# Tuning a minibinder against an Albibacterium GNAT acetyltransferase

The target is an acetyltransferase (GNAT) family protein from Albibacterium.

Target sequence: MKIAFITADETLHLRSLQLRDGWELERCRFDSDEIEGAFHLAQINDDEVVCVLSLHPQGYEGLQGEGFQLRGMATHPHYYKKGLGKSLIEFAIQDLKSKGVDYIWCNARRNAYLFYEKMGFKYMSDEFEIPTAGPHRKMYLLLSV

Starting binder: RPFTLEEFRALFRRYLDEKARAGRPPRLVAPGGRTMEEAKAAGRRSKDEEIRTLYYEFSRELWALRQALRRAR

Computed backbone of the complex, before any changes:
């Protein structure tokens, strides 16, 4: 099992499976997947992509400094509860800190609130609905503290 | 005709070094007369893991350099 940078295309299967209820792959793209500074990480097991996340250089207006949005976090069902998502985020945190990034933020799905809380993320909104994706809260992690 | 790993490595290193020195995007021509934007796209979308890793390391360093140059103004 290793962490590697992958293409935006290589994130789409897990996004479809875990986040978009099996939508066709092209519908699972984010508009910001290809902007400069965006990157995509995976846990790879024997050439199989088993956990993904993406980081986009898009700040949140209510936070100071340089921020990245964490999007598309998805783990293959056979690999749940193995710390793969935690390891990917920890890798991203260290990398972004080294680049002078001040925070990460996300729209966390309800079933992930505790996961992000345990990693030190704080809430910065009440719960809201994202059409086709369900209830979310905005959460953030300061990197410069 | 794809870029080789050595071509990407040399091109991206030169781009970063020249941008850092001059404080502005350098005007480089990639191997085979291709543009920097064509080289970036080829690296970003490469199926070769080493080339892809090299691109994303370059991309993050470039982003960081841009922020540093902006803050210095």

All structures and binding outcomes here are computed predictions, not measurements.

## Step 1: R45H+Y56V

Introducing R45H+Y56V into the binder lowers its predicted affinity. In the starting design, Arg45 on helix 2 forms a salt bridge with target Glu34, while Tyr56 on helix 3 lies against target Phe5, Ala38 and Phe39. The variant cannot be placed reliably on the target. Giving up a charge and an aromatic ring together may be more than this particular interface tolerates, and the starting sequence remains the working design.

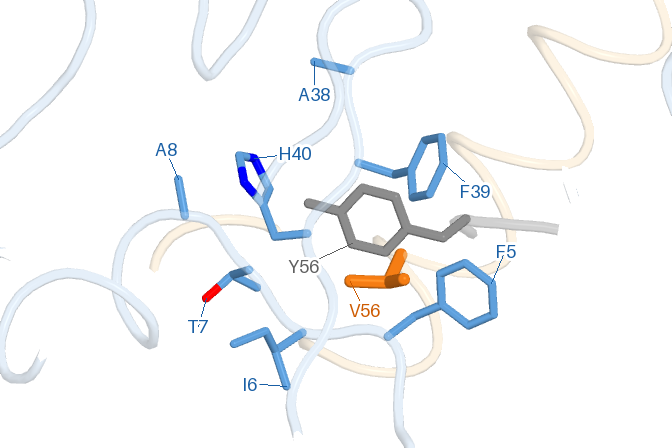
Y56V, with the old side chain in gray, the new in orange, and target residues including Phe5, Ala38 and Phe39 in blue. In every panel, a dashed line is a polar contact in that particular model; the text counts only contacts that most of the models share.

## Step 2: R66H+Q67K

For R66H+Q67K, the predicted effect on binding is unfavorable. Both positions are on helix 3, where Arg66 pairs with target Glu36 and Gln67 rests against target Glu66. Histidine is shorter than arginine and mostly neutral, so it plausibly loses the salt bridge, but there is no trustworthy model of the new complex to check.

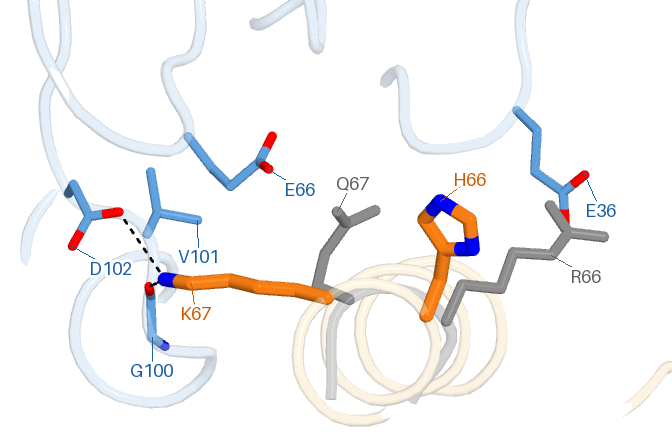
R66H and Q67K beside target Glu36, Glu66, Gly100, Val101 and Asp102.

## Step 3: R27E+Y56V

Engineered into the working design, R27E+Y56V loosens predicted binding. Binder Arg27 sits in a loop with no lasting target contact, and the variant's placement is uncertain. Y56V has now appeared in two setbacks, suggesting that the starting design leans on the tyrosine's packing around target Phe5, although each time another change comes with it.

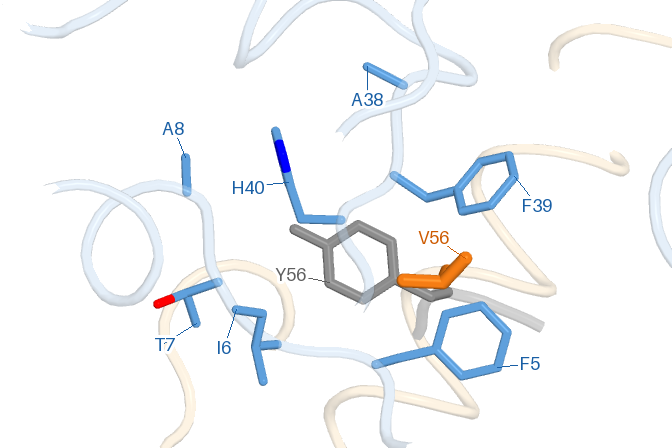
Y56V near target Phe5, Ile6, Thr7, Ala38 and Phe39.

## Step 4: K19E+Q67R

With K19E+Q67R, the binder is expected to bind much more tightly, and this becomes the working design. Where Gln67 simply rested on target Glu66, Arg67 forms a salt bridge with target Asp102, lies against Gly100 and hydrogen-bonds to its backbone. Binder Leu62 eases away from target Glu36, and binder Trp63 leaves target Pro57.

Arginine's long reach and charged tip suit a site offering both a carboxylate and an exposed backbone. That is the likeliest explanation, since position 19 on helix 1 has no steady contact either way, but the two changes are not tested separately.

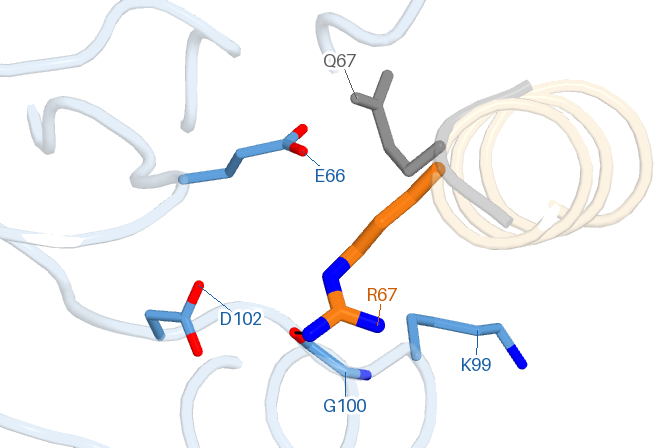
Q67R with target Glu66, Lys99, Gly100 and Asp102.

## Step 5: R44F+R45E

The R44F+R45E form of the binder is predicted to grip the target far less tightly. Both helix 2 arginines pair with target Glu34 in the working design. No dependable bound structure emerges, but phenylalanine cannot form a salt bridge, and glutamate would probably repel this acidic loop.

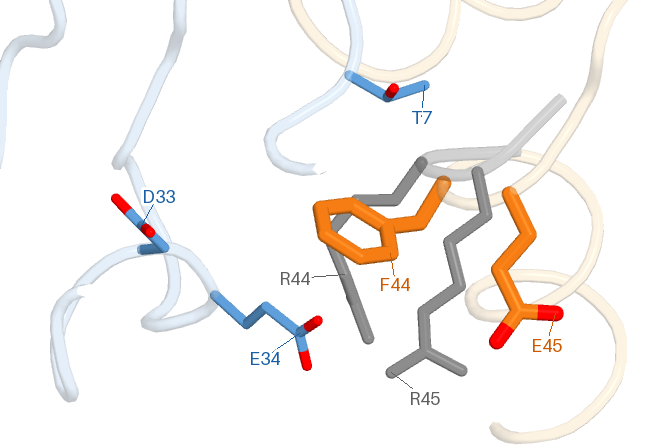
R44F and R45E with target Thr7, Asp33 and Glu34.

## Step 6: L62V+R67Q

Introducing L62V+R67Q sharply decreases predicted affinity. Binder Gln67 settles back onto target Glu66, giving up the links to Gly100 and Asp102. Val62, like the leucine it replaces on helix 3, only grazes target Glu36. Elsewhere, binder Arg70 loses its salt bridge to target Glu66, and binder Glu57 approaches the like-charged target Asp95. This supports a role for Arg67, though L62V may share the blame.

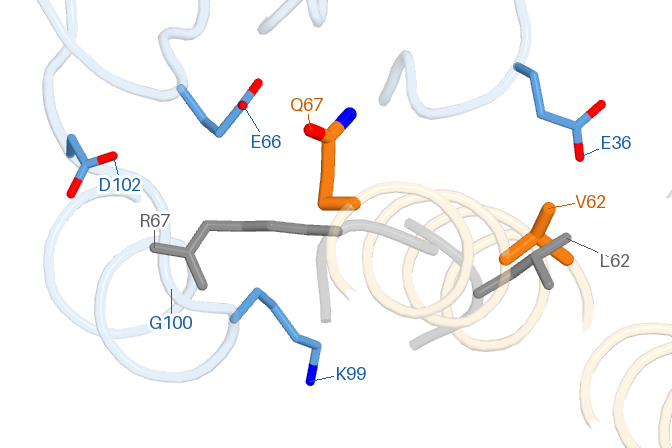
L62V and R67Q with target Glu36, Glu66, Gly100 and Asp102.

## Step 7: R45A+T53V

The computed verdict on R45A+T53V is strongly unfavorable. Ala45 loses the salt bridge to target Glu34 and merely brushes Thr7. On helix 3, Val53 loses the faint contact that threonine had with target Phe5. A reasonable reading is that position 45 surrenders a polar interaction and gets nothing comparable back, though the valine's effect cannot be separated out.

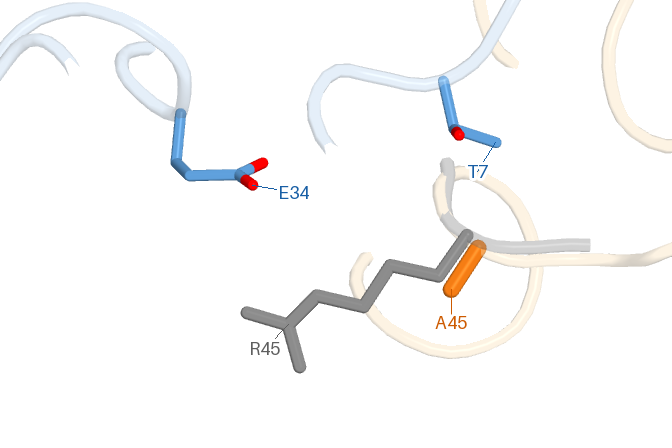
R45A with target Thr7 and Glu34.

## Step 8: E19R+R27E

Built into the working design, E19R+R27E greatly loosens modelled binding. Neither binder position holds a steady target contact before or after. Binder Arg60 even gains packing against target Lys99, and binder Arg67 a salt bridge to target Glu66. The contacts do not explain this loss, which cautions against assuming that charge reversals outside the interface are harmless.

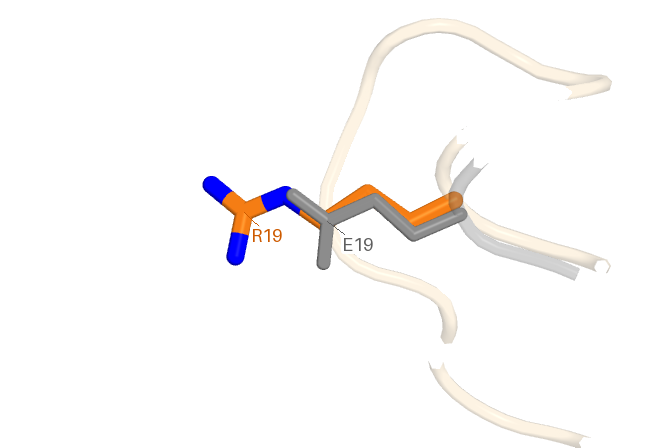
E19R, with no target residue near enough to be drawn.

## Step 9: L62Y+R67S

With L62Y+R67S, the binder is expected to bind far less tightly. Tyr62 still only skims target Glu36. Ser67 stays against target Gly100 and hydrogen-bonds to Glu66 and the Lys99 backbone, but the Asp102 salt bridge is gone. Binder Arg52 also leaves target Ile6 and Thr7, and binder Arg60 leaves target Phe5, despite some gains elsewhere. Neutral hydrogen bonds may be a poor substitute for the charge at 67, although Leu62 has again changed too.

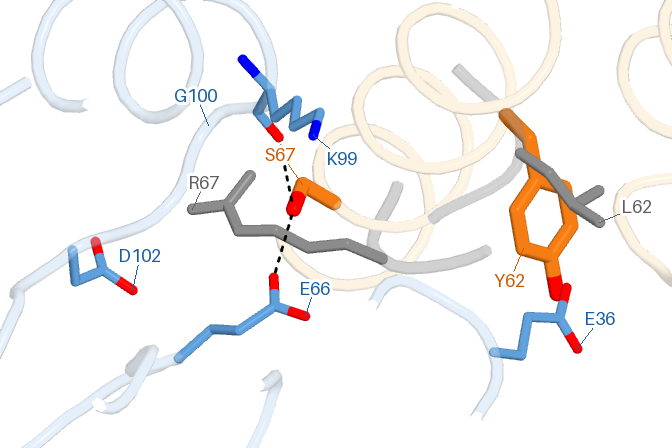
L62Y and R67S with target Glu36, Glu66, Lys99, Gly100 and Asp102.

## Step 10: E49D+R71Y

The E49D+R71Y form has a much weaker predicted grip. These residues sit toward opposite ends of helix 3, with Glu49 pairing with target Lys2 and Arg71 with target Glu66 and Asp102. Aspartate keeps the charge but shortens the reach, while tyrosine drops the charge. Either could matter, and the modelled complex is too uncertain to say which.

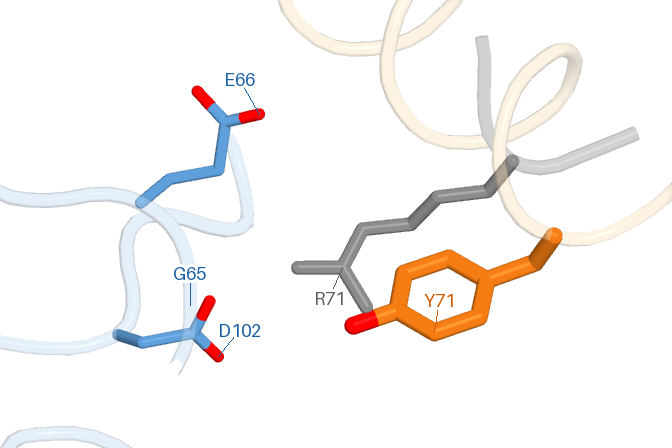
R71Y with target Gly65, Glu66 and Asp102.

## Step 11: R44M+R70I

Introducing R44M+R70I cuts predicted affinity substantially. Met44 still lies against target Glu34 but cannot pair with its charge, and Ile70 on helix 3 loses the salt bridge to target Glu66. Binder Trp63 picks up target Gly37 and Pro57, while binder Arg60 shifts from target Phe5 and Phe39 toward Lys99. Hydrophobic side chains appear to be poor partners for these acidic spots.

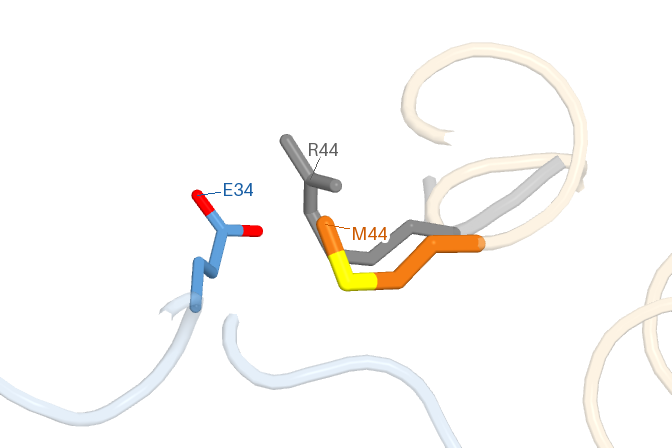
R44M beside target Glu34.

## Step 12: L5P+T53S

For L5P+T53S, the binding prediction is strongly unfavorable. Binder Leu5 on helix 1 makes no lasting target contact, and Thr53 only grazes target Phe5, so little direct contact is at stake. Yet the variant finds no convincing bound position. Proline lacks the backbone NH used in helical hydrogen bonds, so a disturbed binder fold is one possibility.

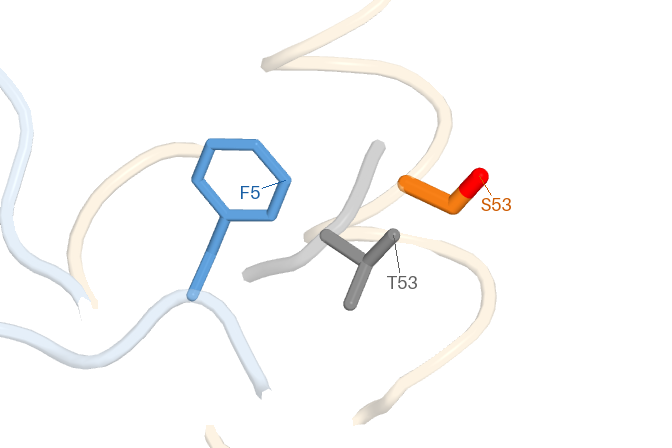
T53S beside target Phe5.

## Step 13: R44I+E61M

Engineered into the working design, R44I+E61M is predicted to loosen binding a great deal. Arg44 pairs with target Glu34, whereas Glu61 on helix 3 just brushes target Lys99. The new contacts cannot be read reliably. As with phenylalanine and methionine, a hydrophobic residue at 44 accompanies a large loss, which suggests that the salt bridge matters.

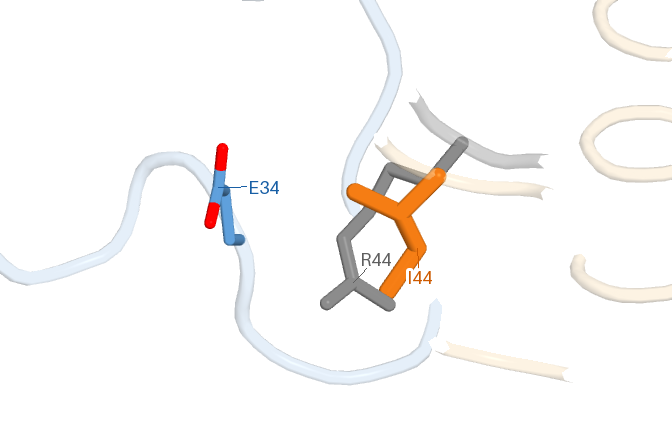
R44I beside target Glu34.

## Step 14: E61P+R71F

With E61P+R71F, much weaker binding is expected. Glu61 has only its glancing contact with target Lys99, but a proline there could kink the helix that carries most of the interface. Phe71, meanwhile, cannot keep arginine's salt bridges to target Glu66 and Asp102. Both explanations rest on general chemistry, since the variant has no well-defined binding mode.

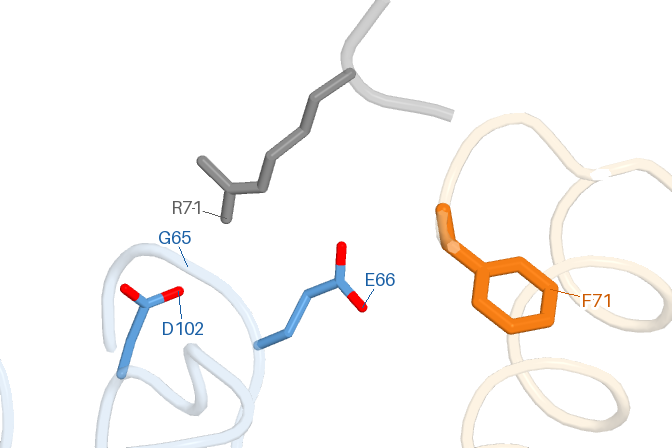
R71F, with the variant laid onto the working design's pose, near target Gly65, Glu66 and Asp102.

## Step 15: E61K+L62Q

The E61K+L62Q form is modelled as gripping far less tightly. Lys61 loses the light touch on target Lys99, and Gln62 remains marginal at target Glu36. Binder Arg52 comes off target Ile6 and Thr7, binder Arg60 trades target Phe5 for Lys99, and binder Trp63 regains target Pro57. Added positive charge near Lys99 may be unwelcome, but the changed residues' own contacts hardly explain so large a drop.

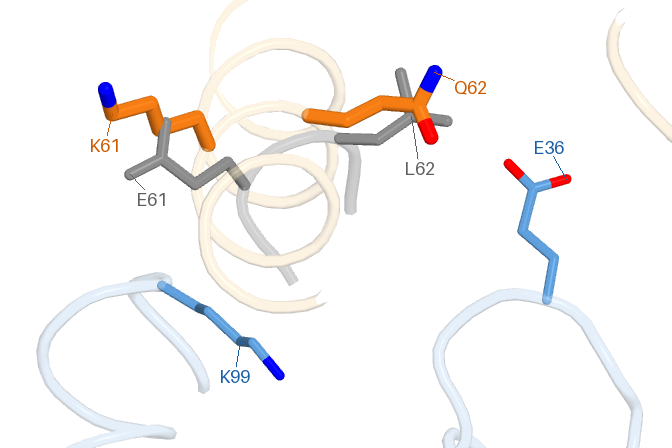
E61K and L62Q with target Glu36 and Lys99.

## Step 16: K40I+A64Q

Introducing K40I+A64Q greatly reduces computed affinity. Ile40 on helix 2 loses lysine's salt bridge to target Glu36. On helix 3, the small Ala64 fits against target Lys99, whereas Gln64 only skims Ser98 and Lys99. Gains elsewhere, including a salt bridge from binder Arg52 to target Glu10, do not compensate. The lost charge pair, a poorer fit at 64, or both could be responsible.

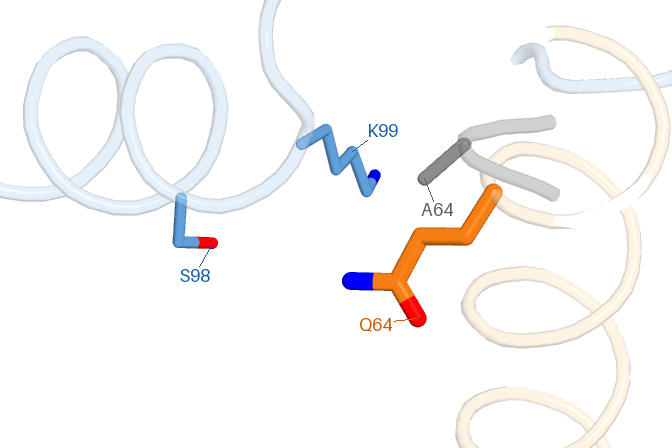
A64Q with target Ser98 and Lys99.

## Step 17: R45H+Y56V

Evaluated on the working design that carries K19E+Q67R, R45H+Y56V is predicted to favor binding, and both changes are kept. The binder shifts on the target. His45 hydrogen-bonds to target Asp9 in place of arginine's bridge to Glu34. Val56 nestles against target Phe5, Ile6 and Thr7, where tyrosine covered Phe5 and Phe39.

Binder Arg52 gives up its hydrogen bond to the target Phe5 backbone and gains a salt bridge to Glu10, while binder Trp63 adds contact with target Glu36. The bridges from binder Lys40 to target Glu36 and binder Glu49 to target Lys2 disappear.

This same pair hurt in step 1, so its effect depends on K19E+Q67R. Perhaps Arg67 anchors the far end of helix 3 well enough for the smaller side chains to settle into a new arrangement.

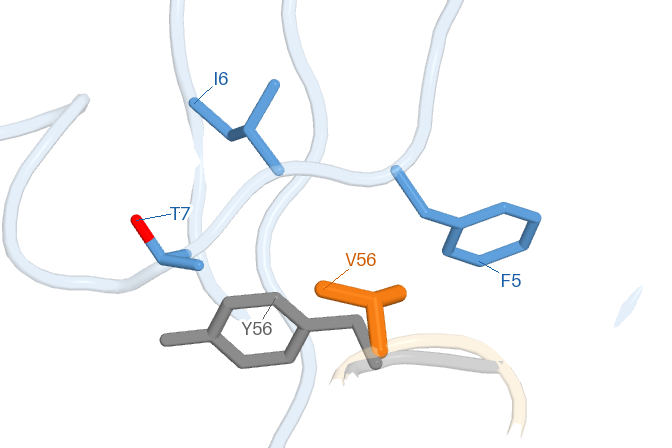
Y56V, with the old binder laid onto the new pose, beside target Phe5, Ile6 and Thr7.

## The final design and what this target wants

The best design is the one from step 17. It carries K19E+R45H+Y56V+Q67R, has a confidently modelled interface, and is predicted to bind far better than the start.

Final binder: RPFTLEEFRALFRRYLDEEARAGRPPRLVAPGGRTMEEAKAAGRHSKDEEIRTLYVEFSRELWALRRALRRAR

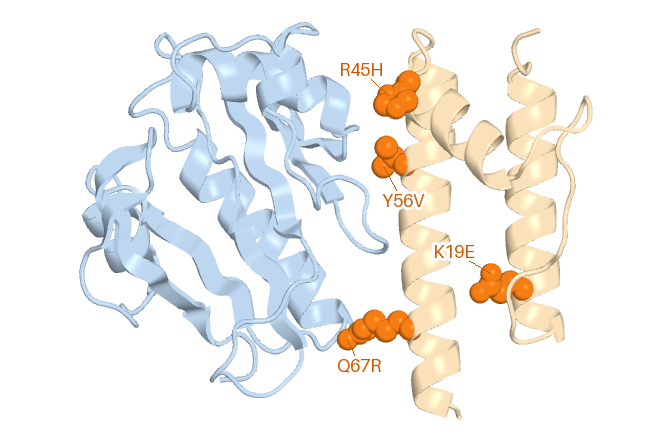
The final complex, with the target pale blue, the binder pale orange, and the K19E, R45H, Y56V and Q67R side chains as orange spheres.

The predictions favor long, positive side chains facing the target's acidic residues. In the final model, binder Arg44 pairs with target Glu34, Arg52 with Glu10, Arg60 with Asp95, Arg66 and Arg70 with Glu36, and Arg67 and Arg71 with Glu66. Arg67 also hydrogen-bonds to the target backbone, now at Lys99.

Among these charges, the models favor close packing along helix 3. Binder Val56 and Arg60 share target Phe5, and the large ring of binder Trp63 meets target Glu36, Gly37, Phe68 and Lys99. A compact valine at 56 with a hydrogen-bonding histidine at 45 is favored only once Glu19 and Arg67 are present.

The predictions argue against hydrophobic replacements at binder positions 40, 44, 70 and 71, neutral residues at 67, and prolines in the helices. Every variant altering Thr53, Glu61 or Leu62 also fares badly, despite their slight contacts. Because all changes come in pairs, these preferences are inferences, but the overall pattern favors keeping the arginines on the target's carboxylates and the packing around its Phe5 intact.